Biochemist: An aspartate in a target loop forms salt bridges with a lysine and an arginine of our 90-residue minibinder. The target is an HTH tetR-type domain-containing protein from Lactobacillaceae.

Its sequence is: MADTPVKRQQQVNQTVELLWQGLTNLMATTPYDQITISALTQEAGVARRTFYRHYQSIDDLLVNKINQLVIKLYQDAQVDADDFEELIRHIFYFFKPYQKFLRVLRDNHKLYLVQSSILEYRDQSLVHLSDNDQNQLIYYFGAGGISNIITYWIKTDFQASPTEVEEMAHQLIKHLHHLVDTDEK

The starting binder is: SSFTPEQRRKAERMLSKMRSLLDRAIAQSKKGKEGKKEAQKTIIDLILEWITFAFFLPIEKNPGEDIKEAAREANDIMNELNELVKKMRS

Co-folded model of the target and the binder:
Amino acid sequence: MADTPVKRQQQVNQTVELLWQGLTNLMATTPYDQITISALTQEAGVARRTFYRHYQSIDDLLVNKINQLVIKLYQDAQVDADDFEELIRHIFYFFKPYQKFLRVLRDNHKLYLVQSSILEYRDQSLVHLSDNDQNQLIYYFGAGGISNIITYWIKTDFQASPTEVEEMAHQLIKHLHHLVDTDEK
Amino acid sequence: SSFTPEQRRKAERMLSKMRSLLDRAIAQSKKGKEGKKEAQKTIIDLILEWITFAFFLPIEKNPGEDIKEAAREANDIMNELNELVKKMRS
């Protein structure tokens, strides 16, 4: 019986996880654009009506899961990083367990969903407390840059480890400093 | 909601670092052509720390006054940096 609020929430969470696991299983053997809601609900062991209670489409399920990951990323960043290089390493370390999922997004041209989610959730934070357009621009530059560094890593099939990407970020900062020193010649 | 004690200590540490970088850039900017070059490097470091701090701040609909105050201090630091950059360009 799922008549209490706690039991209903547990059943909703279980349904979402079954649908996600079903989608993940199907993606291993079926091109994403060929996955039907019928095939997904059969794989997940849930009724088609139950899918539509939660989601309008398979893309909707995907966006929901991406949004959950991005929220967790922002929450975890509050604990682990004290400077920009450490922030980059933390973000890459956070995404490392999700490489299979991120490959599916890349191969199906859906990486933009991760980028859009990162930028959208940033809008709910510091940006709303600033009246200065220059500071807003710097904020968007930073968030956009971080988002595209992640996209580059995924597109290169995760070649660099988080510590190697931290070193690349460090070298980028050194190059920026070096540009200031153009008169040293 | 408000910072946890751990989050508060980290926010204070990062704001202090940004303030120190700003003070350093100001001092460097007064030391001729070479000082202005060093100030530009310090300004890059401050901008990156500020971006990191912006990523650190909690994503909340109803931030407590301590979070709002931290955000205001970060914005004040950047406004002072913008004024420094204007002076260095003239």
């Amino acid at each position: 019986m799922a008549d209490t609020p706690v039991k209903r929430q547990q059943q909703v969470n279980q349904t979402v996880e079954l649908l996600w696991q079903g989608l993940t299983n199907l993606m291993a053997t079926t091109p994403y654009d060929q996955i039907t809601i019928s095939a997904l609900t059969q794989e997940a062991g849930v009724a088609r009506r139950t899918f539509y209670r939660h989601y309008q489409s398979i893309d909707d399920l995907l966006v929901n899961k991406i949004n959950q990951l991005v929220i967790k990323l922002y929450q975890d960043a509050q604990v682990d990083a004290d400077d920009f290089e450490e922030l980059i390493r933390h973000i890459f370390y956070f995404f490392k367990p999700y490489q299979k999922f991120l490959r599916v997004l890349r191969d199906n041209h859906k990486l933009y969903l991760v980028q859009s989610s990162i930028l959208e959730y940033r809008d709910q934070s510091l940006v709303h407390l600033s009246d200065n357009d220059q500071n807003q621009l710097i904020y968007y530059f930073g968030a956009g840059g971080i988002s595209n560094i992640i996209t580059y890593w995924i597109k290169t099939d995760f070649q660099a480890s988080p510590t190697e990407v931290e070193e690349m970020a460090h070298q980028l900062i050194k190059h920026l400093h070096h540009l200031v020193d153009t008169d040293e010649k | 909601s408000s910072f946890t004690p751990e989050q508060r200590r980290k926010a204070e540490r990062m704001l202090s670092k940004m303030r120190s970088l700003l003070d350093r850039a100001i001092a460097q900017s007064k030391k001729g052509k070479e000082g202005k070059k060093e100030a530009q490097k310090t300004i890059i470091d401050l901008i990156l720390e500020w971006i990191t701090f912006a990523f650190f701040l909690p994503i909340e609909k109803n931030p407590g006054e301590d979070i709002k105050e931290a955000a205001r201090e970060a914005n004040d630091i950047m406004n002072e940096l913008n004024e420094l950059v204007k002076k260095m360009r003239s």

Structural biologist: That aspartate is the target's D82, which faces binder helix 1. Helix 2 lies along a largely hydrophobic surface, and helix 3 reaches a polar patch around the target's N135. All structures and binding changes here are computed rather than measured, reflecting how a structure prediction model rates each variant's interface.

Biochemist: What does E49->Q/W50->Y do in helix 2?

Structural biologist: E49 grazes the target's D82 and D83, while W50 rests against its N135, I138 and Y139. Predicted binding is improved, making this the parent, the design on which further substitutions are made. Q49 hydrogen-bonds to the target's D82 backbone, and Y50 retains contact with N135 and I138. Removing a negative charge near aspartates may help, though neither substitution is tested alone.

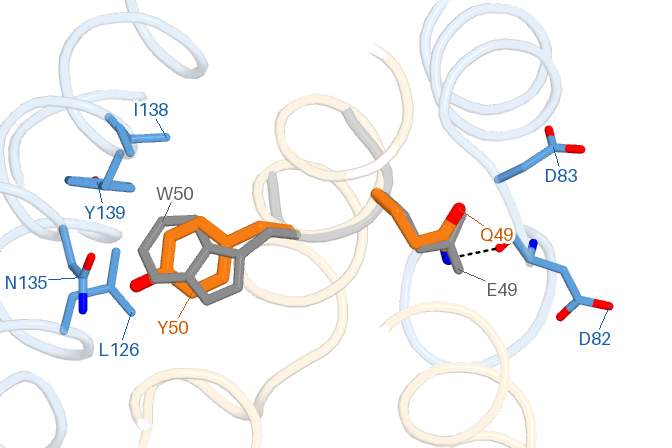
E49->Q/W50->Y near target D82, N135 and I138, with old side chains gray, new ones orange and target residues blue. In every panel, a dashed line is a polar contact in that particular model; the text counts only contacts that most of the models share.

Biochemist: And Q49->Y/P63->K/N79->T?

Structural biologist: Q49 has that backbone bond, loop residue P63 has no consistent partner, and N79 in helix 3 hydrogen-bonds to the target's N132 and N135. This variant scores below the parent. Y49 loses the backbone bond, K63 only skims the target, and T79 bonds to N132 alone. The lost hydrogen bonds are a plausible cause.

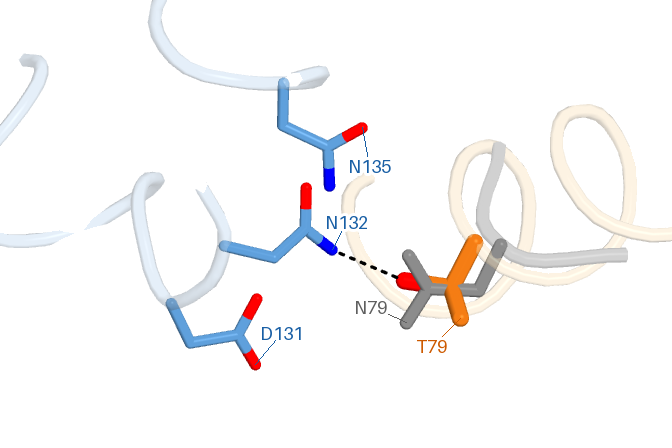
N79->T beside target N132 and N135.

Biochemist: What about K10->H in helix 1?

Structural biologist: K10 bonds to the target's A81 backbone and forms a salt bridge with D82. The variant is predicted to bind more tightly and becomes the parent. H10 hydrogen-bonds to both partners and touches the target's V79. A compact polar ring may fit this loop better than a flexible lysine.

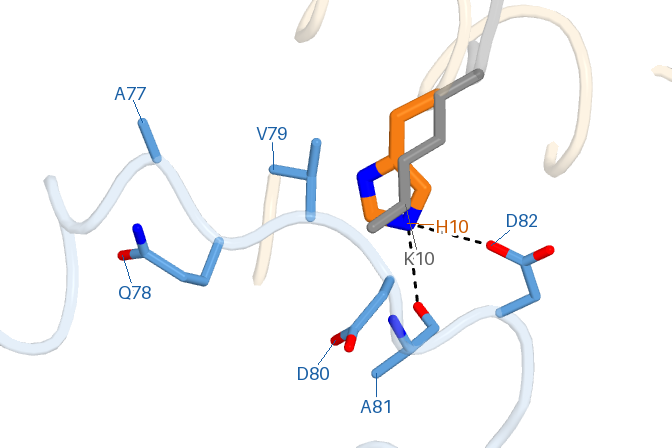
K10->H beside target V79, A81 and D82.

Biochemist: How does I59->V fare in the binder's loop?

Structural biologist: I59 lies against the target's Y74, Y121 and Q124. Predicted binding is essentially unchanged, so the parent stays. Valine meets the target's Y121 and S125, apparently an even exchange.

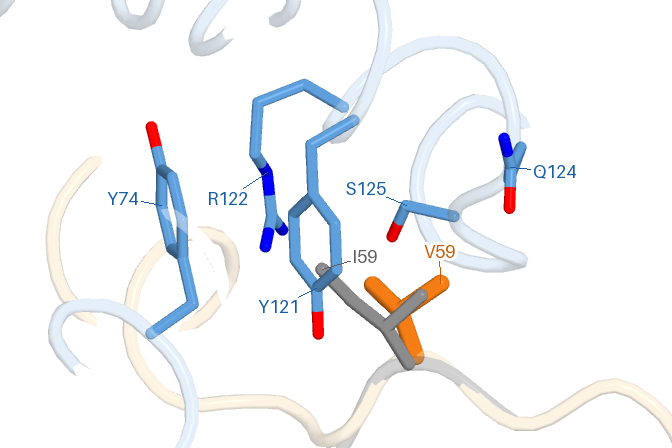
I59->V near target Y74, Y121, Q124 and S125.

Biochemist: And in the combination I47->W/I59->V/N75->D?

Structural biologist: I59 sits as before. I47 in helix 2 scarcely reaches the target's I138, and N75 in helix 3 brushes its S130 and N135. This scores above the parent, and all three substitutions carry forward. W47 presses against I138, D75 hydrogen-bonds to S130 and N135, and V59 contacts the target's Y121, Q124 and S125. Since valine alone is neutral, the larger ring or the carboxylate probably contributes, but their effects cannot be separated.

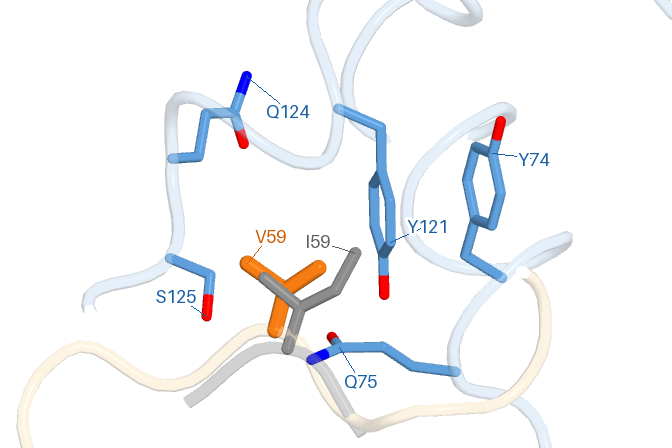
I59->V with target Y121, Q124 and S125.

Biochemist: What happens with M14->L?

Structural biologist: M14, in helix 1, has only glancing contact with the target's A81 and D82. The variant scores about level with the parent and is not kept. Leucine settles against D82, while binder F55 and F56 shed some contacts, perhaps offsetting that gain.

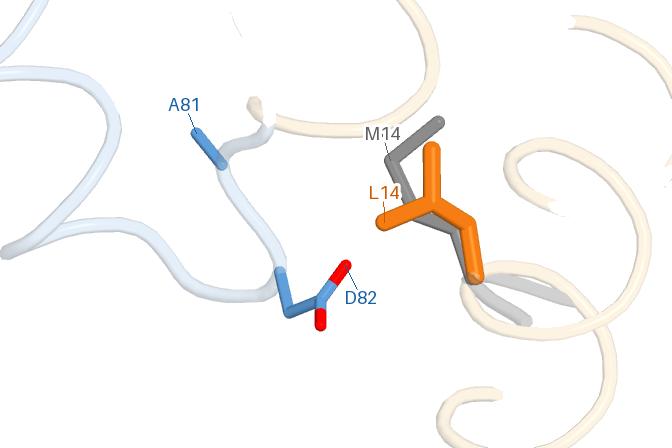
M14->L beside target A81 and D82.

Biochemist: And L57->F/N79->D?

Structural biologist: Loop residue L57 lightly touches the target's V127 and L129, and N79 now bonds just to its N135. Predicted binding hardly changes, and the parent stands. F57 leans on L129, and D79 bonds to the target's N132 and N135. The contacts don't explain why these additions bring no gain.

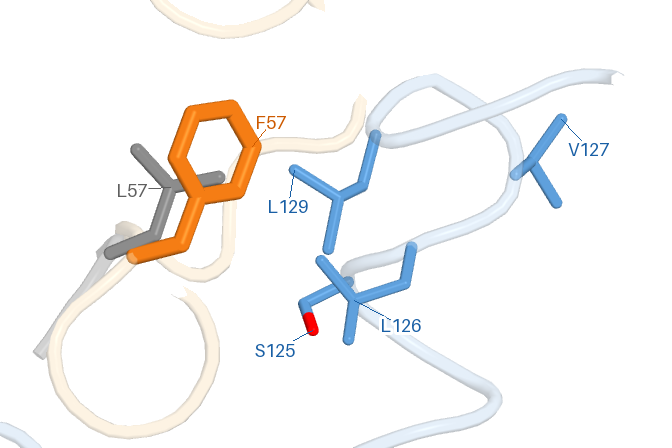
L57->F near target V127 and L129.

Biochemist: What does an aromatic ring do in V59->F?

Structural biologist: V59 sits against the target's Y121, Q124 and S125. The variant is predicted to bind about as tightly, so valine remains. F59 touches Y121 and S125, and its backbone bonds to Y121. The position seems tolerant of size.

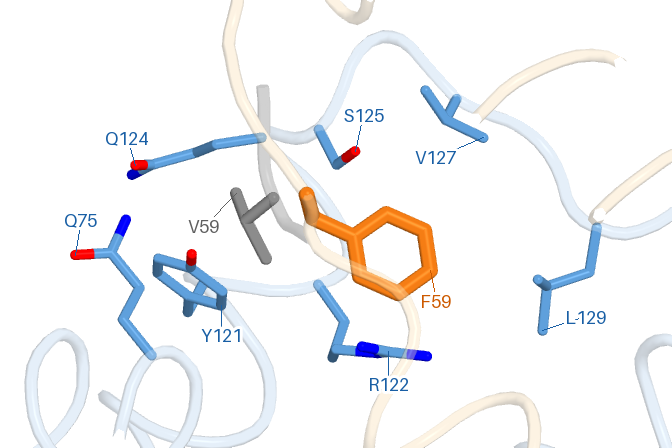
V59->F near target Y121, Q124 and S125.

Biochemist: How about E60->R/D75->Q?

Structural biologist: Loop residue E60 bonds backbone to backbone with the target's L126, and D75 bonds to its S130 and N135. The pair is predicted to weaken binding. R60 finds no lasting partner, and Q75 touches S130 without hydrogen bonding. Either loss could matter; because E60 bonds through its backbone, replacing it may act by shifting the loop.

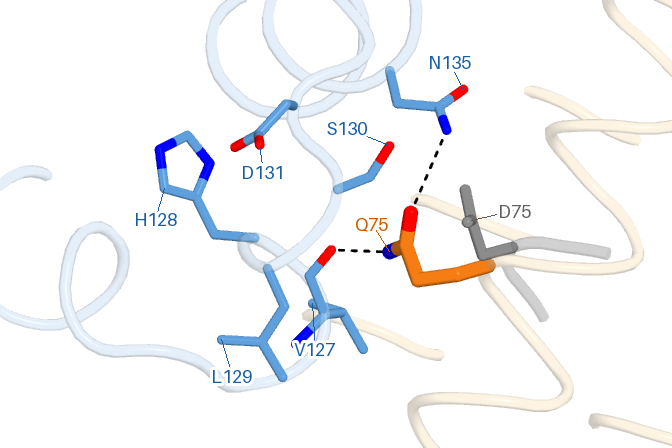
D75->Q beside target S130 and N135.

Biochemist: And L57->V alone?

Structural biologist: L57 only skims the target's V127 and L129. Predicted binding is reduced. Valine still grazes L129, so the contacts explain little. Its branching close to the backbone might disturb the loop's shape.

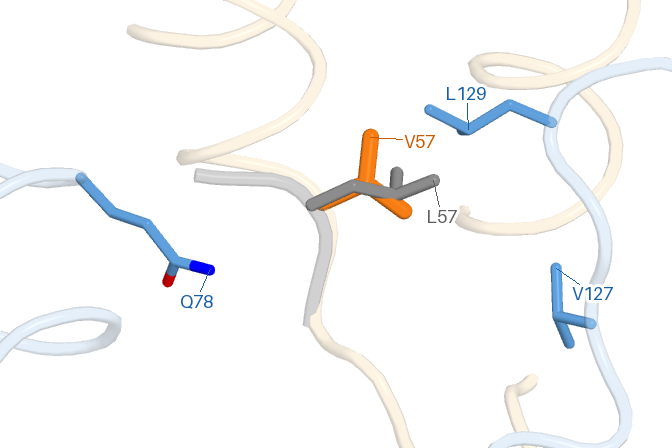
L57->V near target V127 and L129.

Biochemist: What about V59->P?

Structural biologist: Valine's target neighbors are again Y121, Q124 and S125. This scores roughly the same as the parent, which is retained. Proline contacts the target's Y74, Q75 and Y121, with a backbone bond to Y121. Every residue tried here reaches Y121, which may be enough.

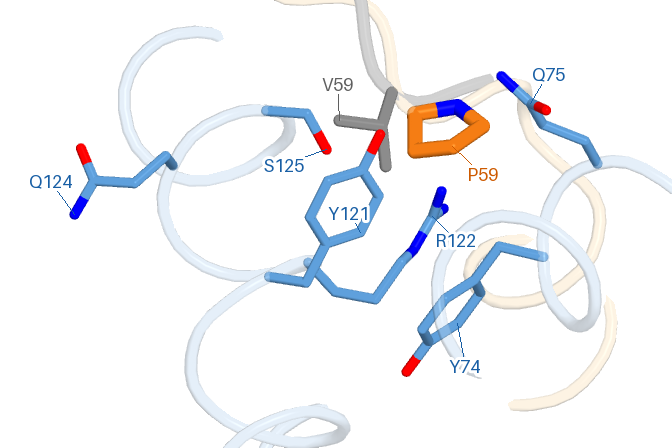
V59->P among target Y74, Q75 and Y121.

Biochemist: What comes of Y50->T/D75->V?

Structural biologist: Y50 covers the target's N135 and I138, and D75 bonds to its S130 and N135. The variant is predicted to bind more weakly. T50 instead touches the target's Y139, and V75 its L129. Valine's side chain cannot hydrogen-bond and threonine offers less surface than a ring, so either could be responsible.

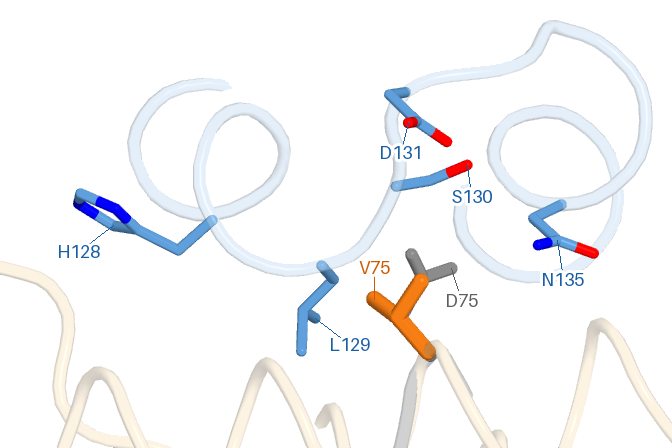
D75->V near target L129, S130 and N135.

Biochemist: And E60->I/K61->Q in the loop?

Structural biologist: E60 has its backbone bond to the target's L126, which K61 hardly reaches. This pair scores below the parent. Both new residues merely brush the target. The backbone bond disappears, as it does with arginine, suggesting that it matters, although position 60 never changes alone.

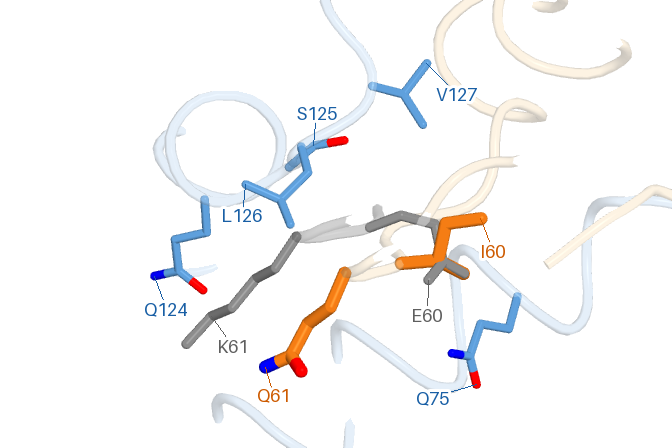
E60->I/K61->Q near target L126 and V127.

Biochemist: What does H10->I/R13->H do in helix 1?

Structural biologist: H10 bonds to the target's A81 backbone and to D82, with which R13 forms a salt bridge. Predicted binding is reduced. I10 rests on the target's V79 and D80, and H13 is nearly out of D82's reach. Binder K17 gains a bond to the D82 backbone, but that probably cannot replace the lost polar interactions.

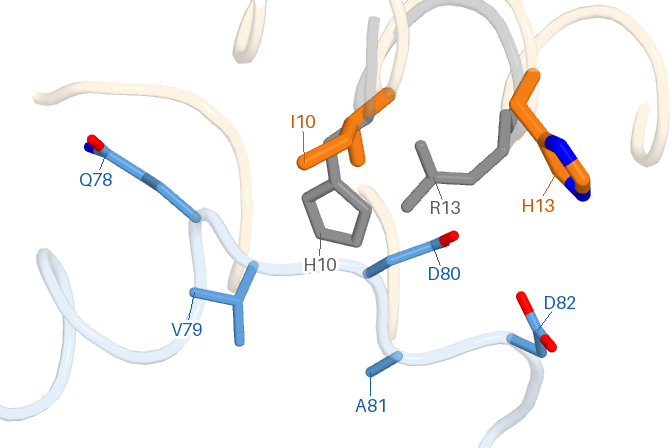
H10->I/R13->H beside target V79, D80, A81 and D82.

Biochemist: And R13->L/L57->S/D75->Y?

Structural biologist: R13 pairs with the target's D82, L57 grazes its V127 and L129, and D75 bonds to its S130 and N135. The variant scores far below the parent. L13 touches D82 without a salt bridge, and S57 meets the target's L126. Y75 bonds to the target backbone at L126, V127, L129 and S130, but loses N135. The new bonds apparently fail to compensate, though no single substitution can be blamed.

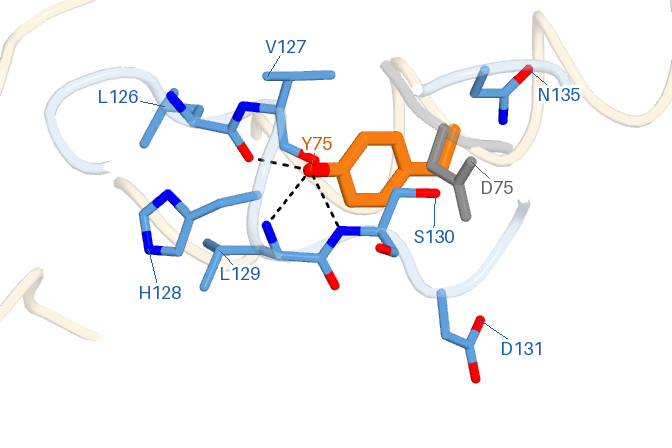
D75->Y beside target L126, V127, L129, S130 and N135.

Biochemist: Which design comes out best overall?

Structural biologist: The one carrying K10->H/I47->W/E49->Q/W50->Y/I59->V/N75->D. It scores far above the starting binder, and its interface is predicted with confidence.

Its sequence is: SSFTPEQRRHAERMLSKMRSLLDRAIAQSKKGKEGKKEAQKTIIDLWLQYITFAFFLPVEKNPGEDIKEAAREADDIMNELNELVKKMRS

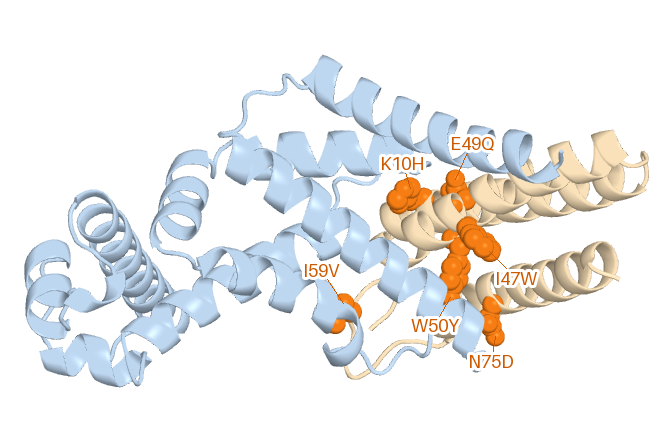
The final complex, with the target pale blue, the binder pale orange and side chains that differ from the start as orange spheres.

Biochemist: So what does this target want from a binder?

Structural biologist: The predictions favor a hydrophobic core with well-matched polar edges. Binder L48, I51, F55 and F56 cover a surface that includes the target's F84, L87, I91 and I138, while binder K41 and D45 pair with its D181 and H177. None of these is varied, so their importance is inferred from the structure.

Around the target's D82, the favored binder residues are histidine at 10, positively charged arginine at 13 and neutral glutamine at 49. The best design also sets aromatic rings at 47 and 50 against the target's I138, and aspartate at 75 against its S130 and N135. In the binder's loop, the predictions favor keeping E60's backbone bond and leucine or phenylalanine at 57, while 59 accepts varied nonpolar side chains.

They argue against valine at 57 and, on evidence from combined substitutions only, against shrinking 50 or giving up the polar interactions at 10, 13, 49, 60 and 75. Extra contacts alone do not reliably improve predicted binding.